# Fitting a nanobody to a DUF2187 domain protein

A surface that mixes greasy side chains, charged groups and strand backbone poses a chemical problem: a binder must cover the nonpolar parts without stranding a polar group away from water. The site studied here, on a DUF2187 domain-containing protein from Secundilactobacillus, had all of these features. Every structure and outcome below reflects a prediction model's view of the interface, not a laboratory measurement.

Target sequence: MFVQKIMTGDFVKCSQDDQFKQPFFGRVCRVIGQQAVVEVLNFHFTDRQIVSTNDFYVTIPTKNLRRVKITKCQRPDLSS

Starting nanobody: QVQLQESGGGLVQAGGSLRLSCTYSGQTSGIKSMGWFRQAPGKERETVATIDFRYGGTQYADAVKGRFTISRDNAKDTVYLEMNSLKPEDTAVYYCASFKPLSDTTLELNWGQGTQVTVSS

Modelled complex:
Amino acid sequence: MFVQKIMTGDFVKCSQDDQFKQPFFGRVCRVIGQQAVVEVLNFHFTDRQIVSTNDFYVTIPTKNLRRVKITKCQRPDLSS
Amino acid sequence: QVQLQESGGGLVQAGGSLRLSCTYSGQTSGIKSMGWFRQAPGKERETVATIDFRYGGTQYADAVKGRFTISRDNAKDTVYLEMNSLKPEDTAVYYCASFKPLSDTTLELNWGQGTQVTVSS
Repeated sequence: MFVQKIMTGDFVKCSQDDQFKQPFFGRVCRVIGQQAVVEVLNFHFTDRQIVSTNDFYVTIPTKNLRRVKITKCQRPDLSS
Repeated sequence: QVQLQESGGGLVQAGGSLRLSCTYSGQTSGIKSMGWFRQAPGKERETVATIDFRYGGTQYADAVKGRFTISRDNAKDTVYLEMNSLKPEDTAVYYCASFKPLSDTTLELNWGQGTQVTVSS
């Protein structure tokens, strides 16, 4: 049962993943099957090494991602 | 709302240094982290460095480790990016951004207008 389609460019929250201790926010860079490459944008301090080790790009199953609303974007290329 | 203003960009020769500044103002109390990002012509915007507001922890993209330093002066409401040993491939528009989670489903993401950094060979 997949209720929400994750697409390239979506801003997302990941609440669960084996690599992370805490939830994080990111932007989907591409979707490959049932996984997405996510640029990590905001994360808990305890996950700093995982973010650094992955050079800010992690692969997360799309079932673990939820789209989030962005309330502010000051650049046209970020508003879409 | 949060307003961000970048400054400090310019033209510099390879091997040179620049310091970028990003002053944040407005409703800043909920900001959890800030970062510097860059976008070169024809490329996607990429993360350069981040700084955690609670713990002060910093993280860097592999391409800039050992050369760039992100820091914050809380008294001046300013985040800096000190760039040393600059290379032509560092040429880009540099943006600062702030990350303020508002709820489990809503993120306030603010971007500055950008400052051009050009590194000539």

Residues are numbered sequentially along each chain, not by an antibody scheme. Each design made one swap in the running best and was compared with it.

## CDR1 and the CDR3 loop

The first swap, Lys32→Glu, changed a CDR1 residue that only grazed the target's Asn42. The variant was predicted to bind better and became the running best. Glutamate also just grazed Asn42, while the binder's Leu109 gained contact with the target's Ile70. With no new bond at the swapped position, one plausible reason was the removal of a positive charge near a site rich in lysine and arginine.

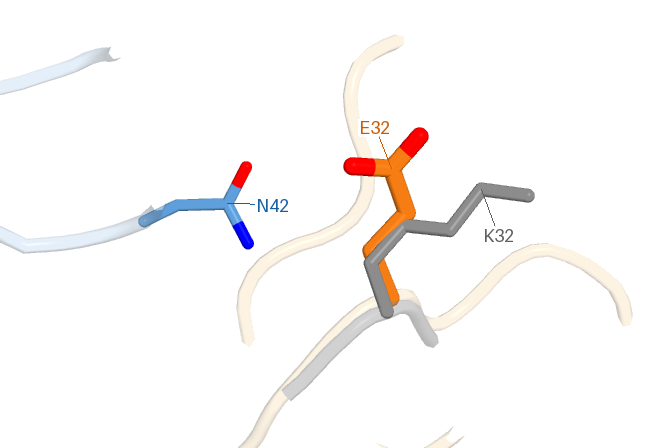
Lys32→Glu beside the target's Asn42, with the old side chain gray, the new one orange and target residues blue. Here and below, any dashes link polar atoms that lie close in one sampled model; the discussion ignores those that don't recur across predictions.

In CDR3, Pro101 rested against the target's Phe25. Introducing Pro101→Tyr brought a large decline in predicted binding. Tyrosine still met Phe25 and even added a hydrogen bond to the target's Lys13, so the contacts did not explain the loss. Proline restricts the backbone, and its ring may have held the loop in a useful shape.

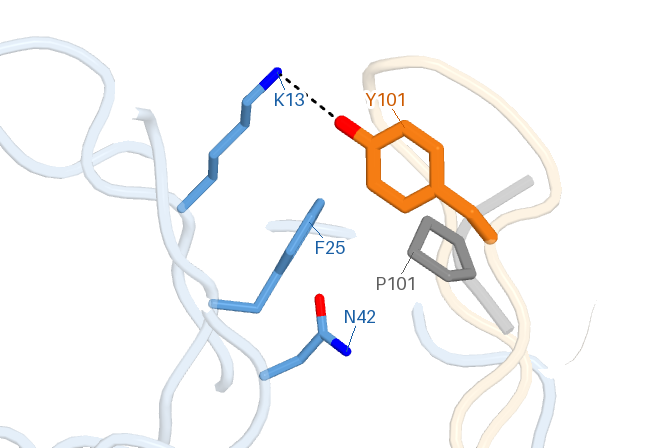
Pro101→Tyr with the target's Lys13, Phe25 and Asn42.

Ser103→Thr added a methyl group to a CDR3 residue that brushed the target's Phe25. This variant was expected to bind about the same and was not kept. Threonine made no lasting target contact. Elsewhere, the binder's Leu109 and Trp111 reached the target's Cys73, while its Arg45 approached the like-charged target Arg75. Position 103 itself seemed to contribute little.

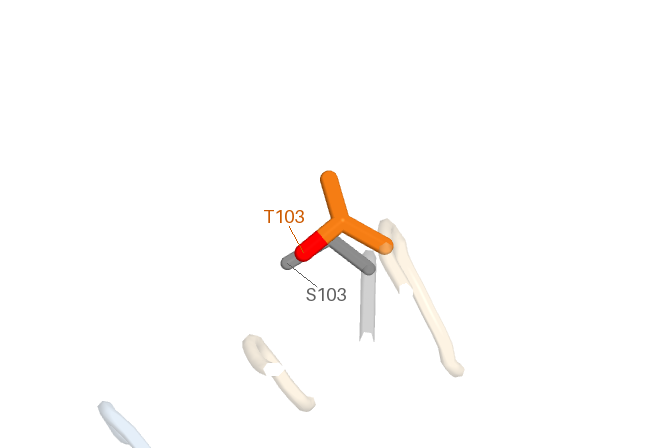
Ser103→Thr, with no target residue near enough to be drawn.

Thr106, further along CDR3, lay against the target's Lys69. Once Thr106→Trp was made, the predicted interaction was preserved as in the running best, which stayed in place. The indole spread over the target's Lys69, Ile70 and Thr71, but a salt bridge between the binder's Glu44 and the target's Arg27 disappeared. Covering more surface here evidently offered no net benefit.

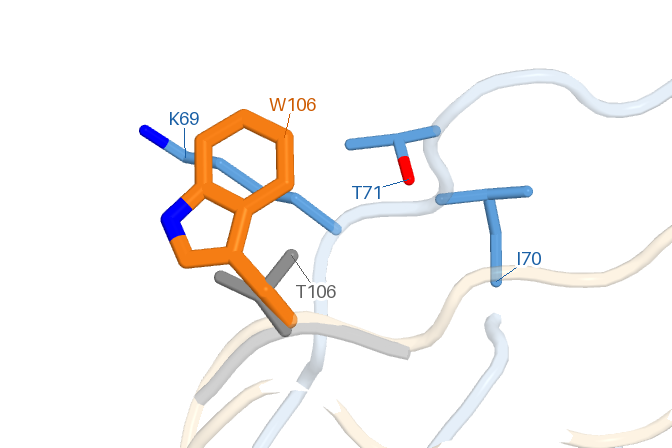
Thr106→Trp with the target's Lys69, Ile70 and Thr71.

Phe99→Trp enlarged a CDR3 ring that sat against the target's Leu41 and Asn42. The variant was dropped, with far worse predicted binding. Tryptophan kept both neighbors and reached the target's Phe11, but the binder's Pro101 left the target's Phe25 and the Glu44 salt bridge was lost. The larger ring probably disturbed the fit around it.

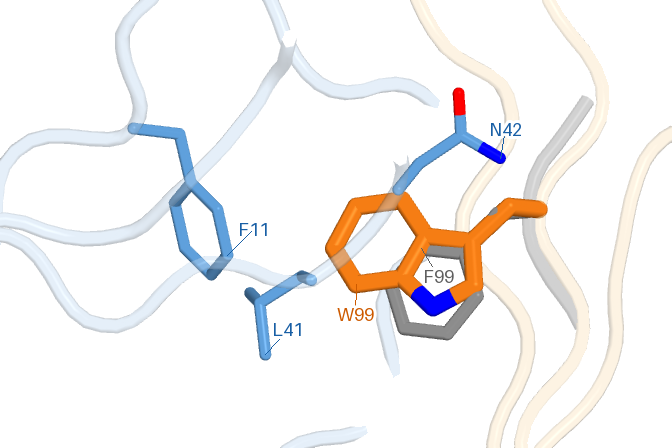
Phe99→Trp with the target's Phe11, Leu41 and Asn42.

## Along the target strand from Lys69

The binder's Leu107 nestled against the target's Phe25 and Ile70, while its backbone hydrogen-bonded to those of Lys69 and Thr71. Introducing Leu107→Arg lowered predicted binding. The backbone bonds and Phe25 contact survived, but arginine gave up Ile70 and brought its charge near the target's Lys13. The binder's Pro101 contact and Glu44 salt bridge also went. Lost hydrophobic contact, compounded by repulsion, was the likely cause.

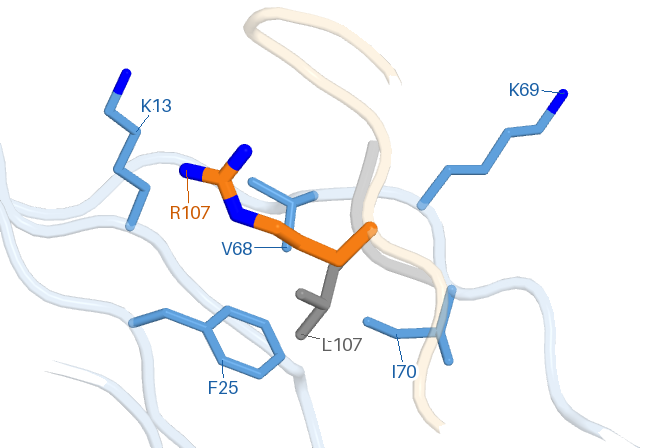
Leu107→Arg with the target's Lys13, Phe25, Val68, Lys69 and Ile70.

Next door, Glu108→Met replaced a side chain that made only glancing contact with the target's Thr71. This variant was predicted to bind better and took over as the running best, carrying Glu32 with it. Methionine lay along the target's Thr71, Lys72 and Cys73. A flexible, uncharged chain could presumably settle on this stretch without the cost of stripping water from a carboxylate.

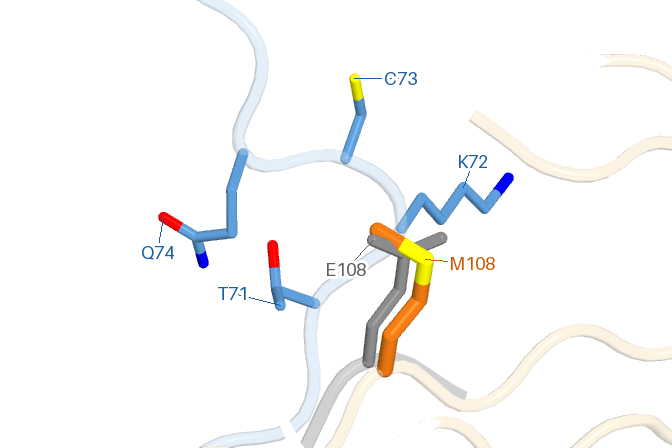
Glu108→Met with the target's Thr71, Lys72, Cys73 and Gln74.

Leu102 of CDR3 was also at the fringe of the target's Thr71. Once Leu102→Asp was made, the modelled interaction was undermined. Aspartate found no stable partner, and the binder's Met108 slipped off the target's Lys72, although its Asp104 gained a salt bridge to the target's Arg66. Leucine may have supported the loop's shape. Adding negative charge was clearly no general recipe for this basic site.

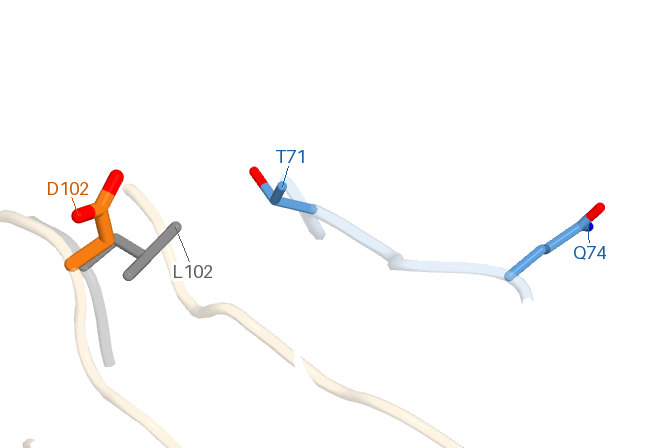
Leu102→Asp with the target's Thr71 and Gln74.

## The target's Asn42 loop and its surroundings

Tyr55→Phe removed the hydroxyl from a CDR2 ring that leaned on the target's His44 and Phe45. The prediction showed no gain and no loss, and tyrosine stayed. Phenylalanine met the same two residues, suggesting that the ring made the contact and the hydroxyl was dispensable.

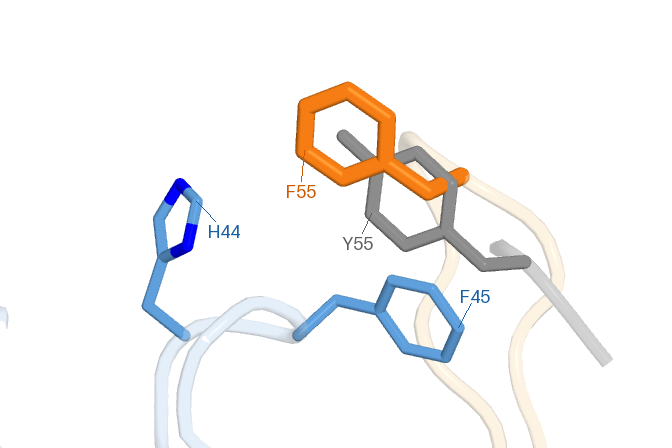
Tyr55→Phe with the target's His44 and Phe45.

Back in CDR1, Glu32 still only skimmed the target's Asn42. Introducing Glu32→Ser produced no real shift in predicted binding, so glutamate remained. Serine hydrogen-bonded to Asn42, while other contacts were traded: the binder gained some at the target's Cys73 and Gln74 and lost some at His44 and Thr71. Since a neutral residue served as well as an acidic one, the earlier gain probably came from removing lysine.

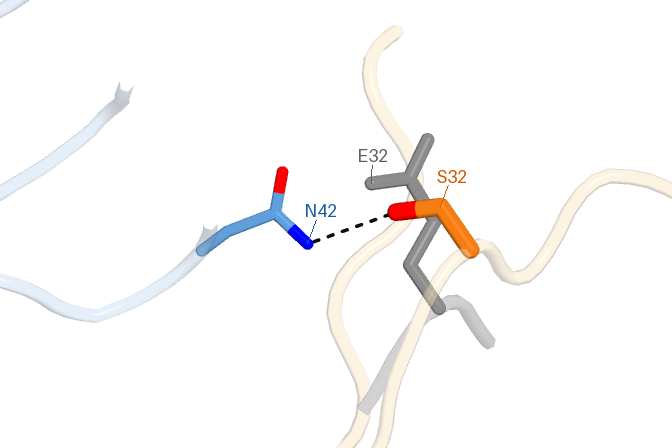
Glu32→Ser beside the target's Asn42.

Leu109→Arg altered a CDR3 residue that touched the target's Phe11 and Ile70 and paired with the backbone of Thr71. This variant was predicted to bind far worse. The model could not place it with confidence, so no new contacts could be read. Forcing a charge against two hydrophobic side chains was a reasonable, though unconfirmed, explanation.

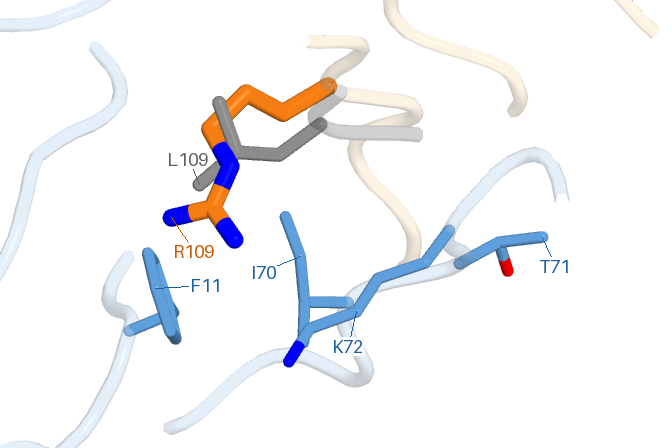
Leu109→Arg with the target's Phe11, Ile70, Thr71 and Lys72.

Phe99→His put a smaller, polar ring where phenylalanine met the target's Leu41 and Asn42. With this swap, the predicted interaction was badly undermined. Histidine retained both contacts, and the only loss was between the binder's Met108 and the target's Lys72, which hardly explained so large a drop. Imidazole probably made a poorer partner for leucine than a hydrocarbon ring did.

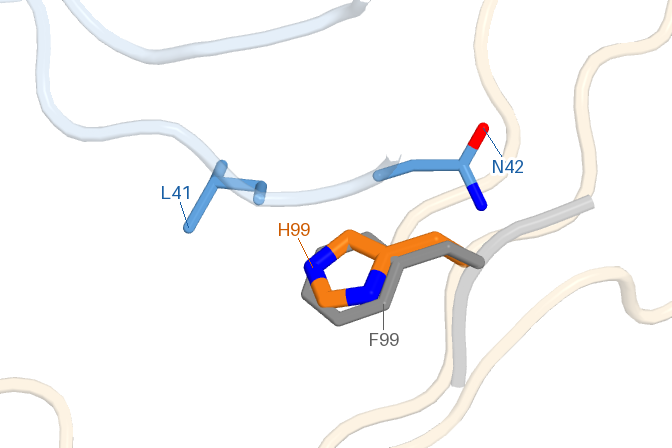
Phe99→His with the target's Leu41 and Asn42.

In CDR1, Ser33→Arg replaced a short side chain that hydrogen-bonded to the target's Asn42. The variant was a keeper, with better predicted binding, and Arg33 joined Glu32 and Met108 in the running best. Arginine lay across the target's Asn42 and Phe43 and hydrogen-bonded to the Phe43 backbone, while the binder's Glu32 picked up a bond to Asn42. These gains apparently outweighed the losses, which included the bond from the binder's Lys65 to the target's Ser52.

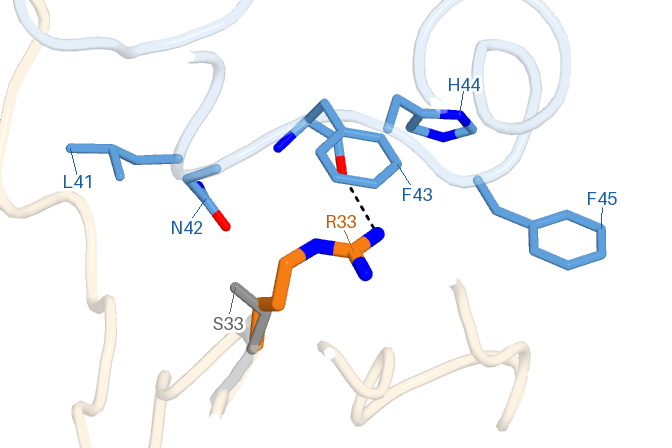
Ser33→Arg with the target's Leu41, Asn42, Phe43, His44 and Phe45.

With Arg33 in place, the binder's Phe99 still sat against the target's Leu41 and Asn42. Introducing Phe99→Tyr brought a decline in predicted binding. Tyrosine kept both contacts, but its hydroxyl found no hydrogen bond on the target. Taken with tryptophan and histidine, this suggested a snug, nonpolar space that suited neither extra bulk nor a polar atom.

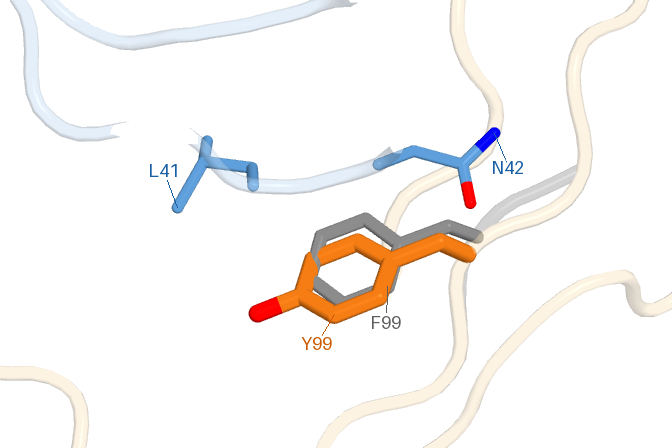
Phe99→Tyr with the target's Leu41 and Asn42.

## CDR3 at the strand and near Cys73

The binder's Asn110 touched the target's Cys73 and hydrogen-bonded to its backbone. The Asn110→Tyr variant was expected to bind worse. Tyrosine lost the bond and only brushed the target's Lys72 and Cys73. The short amide seemed to have the right reach for that backbone, which a long, rigid ring could not reproduce.

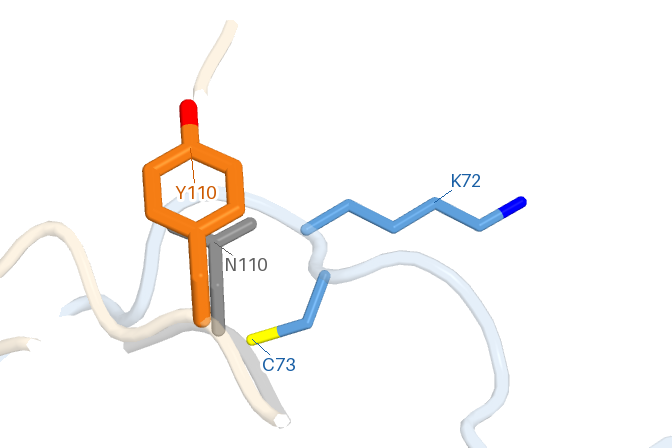
Asn110→Tyr with the target's Lys72 and Cys73.

Leu107→Ser shortened the binder side chain that covered the target's Phe25 and Ile70. Once it was made, the modelled interaction was weakened. Serine kept the backbone bonds to the target's Lys69 and Thr71 but lost both hydrophobic contacts. The binder's Leu109 also left Ile70, and its Phe99 replaced Pro101 against Phe25. As with arginine here, backbone pairing apparently could not compensate for the missing leucine.

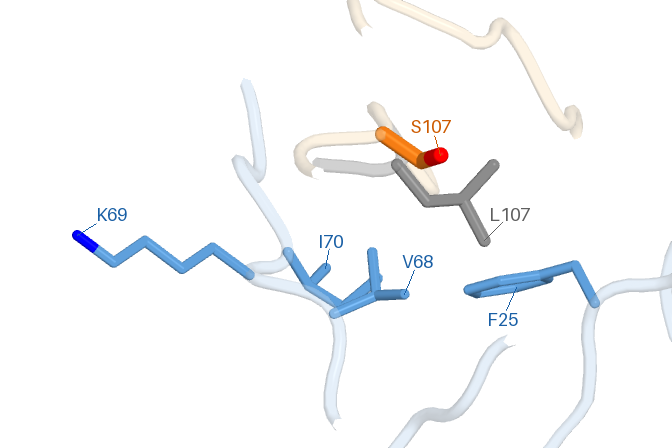
Leu107→Ser with the target's Phe25, Val68, Lys69 and Ile70.

## Around Phe56, Phe43 and Thr71

In CDR2, Thr50→Ser removed a methyl group from a residue lying against the target's Phe56. Predicted binding neither gained nor lost, and threonine was retained. Serine still reached Phe56, so the methyl appeared unnecessary, perhaps because the binder's Thr47 and Gln59 also contacted that ring.

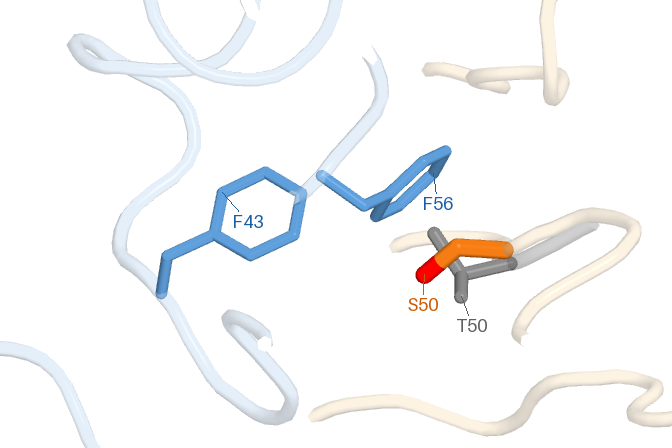
Thr50→Ser with the target's Phe43 and Phe56.

The binder's Arg33 spanned the target's Asn42 and Phe43 and bonded to the Phe43 backbone. Introducing Arg33→Lys caused a steep fall in predicted binding. Lysine preserved both interactions with Phe43 but no longer lay against Asn42, and the binder's Thr47 lost a backbone hydrogen bond to the target's Glu39. Positive charge alone was thus insufficient, and arginine's broad, flat guanidinium group probably mattered.

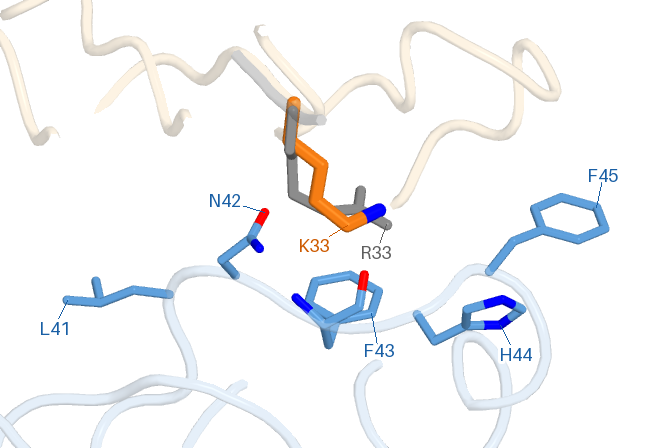
Arg33→Lys with the target's Leu41, Asn42, Phe43, His44 and Phe45.

Thr106→Glu placed an acid where the binder's threonine rested on the target's Lys69. This variant was predicted to bind about the same and was not adopted. Glutamate touched Lys69 without forming a salt bridge, and also contacted and hydrogen-bonded to the target's Thr71. Tolerance of both tryptophan and glutamate suggested a partly exposed position where added contacts were worth little.

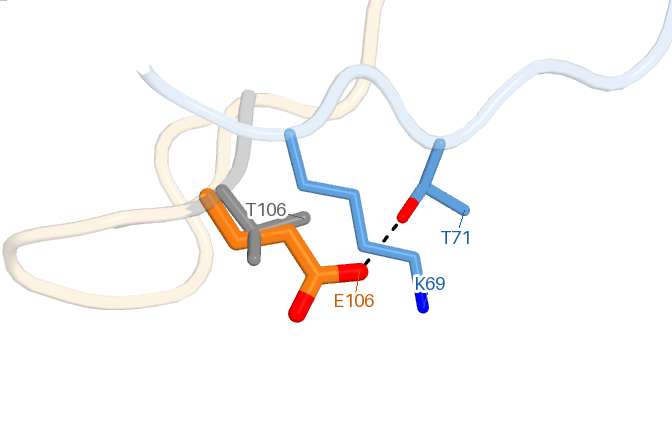
Thr106→Glu with the target's Lys69 and Thr71.

## What the target wants from a binder

The best design overall carried Lys32→Glu/Ser33→Arg/Glu108→Met. It was predicted to bind far better than the starting nanobody, and its interface was modelled with confidence.

Final sequence: QVQLQESGGGLVQAGGSLRLSCTYSGQTSGIERMGWFRQAPGKERETVATIDFRYGGTQYADAVKGRFTISRDNAKDTVYLEMNSLKPEDTAVYYCASFKPLSDTTLMLNWGQGTQVTVSS

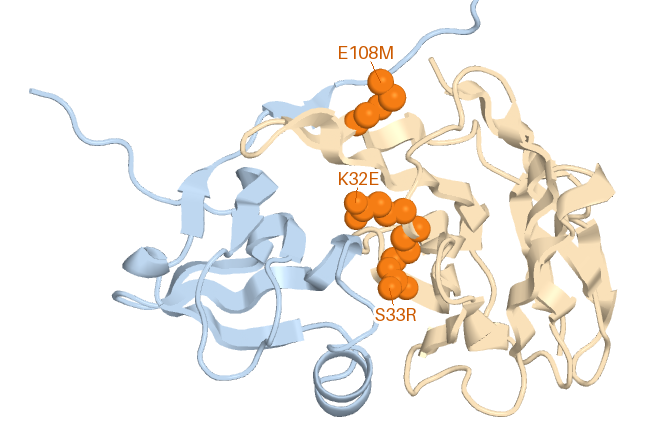
The final complex, with the target pale blue, the binder pale orange and the side chains that differ from the start as orange spheres.

The predictions favored a CDR3 that paired with the target's backbone at Lys69 and Thr71 and supplied well-fitted nonpolar side chains. These were Phe99 against the target's Leu41 and Asn42, Pro101 against Phe25, Leu107 against Phe25 and Ile70, and Leu109 against Phe11 and Ile70. Near the target's Cys73, they favored methionine at binder position 108 and the hydrogen-bonding amide of Asn110. In CDR1, they favored arginine at 33, reaching the target's Phe43 backbone, beside glutamate or serine at 32.

Binder positions 50, 55 and 103 accepted conservative swaps, and 106 accepted very different side chains. The framework contacts with the target's Arg27, Glu39, Leu41 and Phe56, and the salt bridge from the binder's Asp104 to the target's Lys13, were present in the final model but were never tested directly.

The predictions argued against lysine at binder positions 32 or 33, arginine at 107 or 109, serine at 107, aspartate at 102, tyrosine at 101 or 110, and larger or more polar rings at 99. Overall, they favored preserving the close nonpolar fit and extending contact at its edges only with side chains whose shape and chemistry matched the local surface.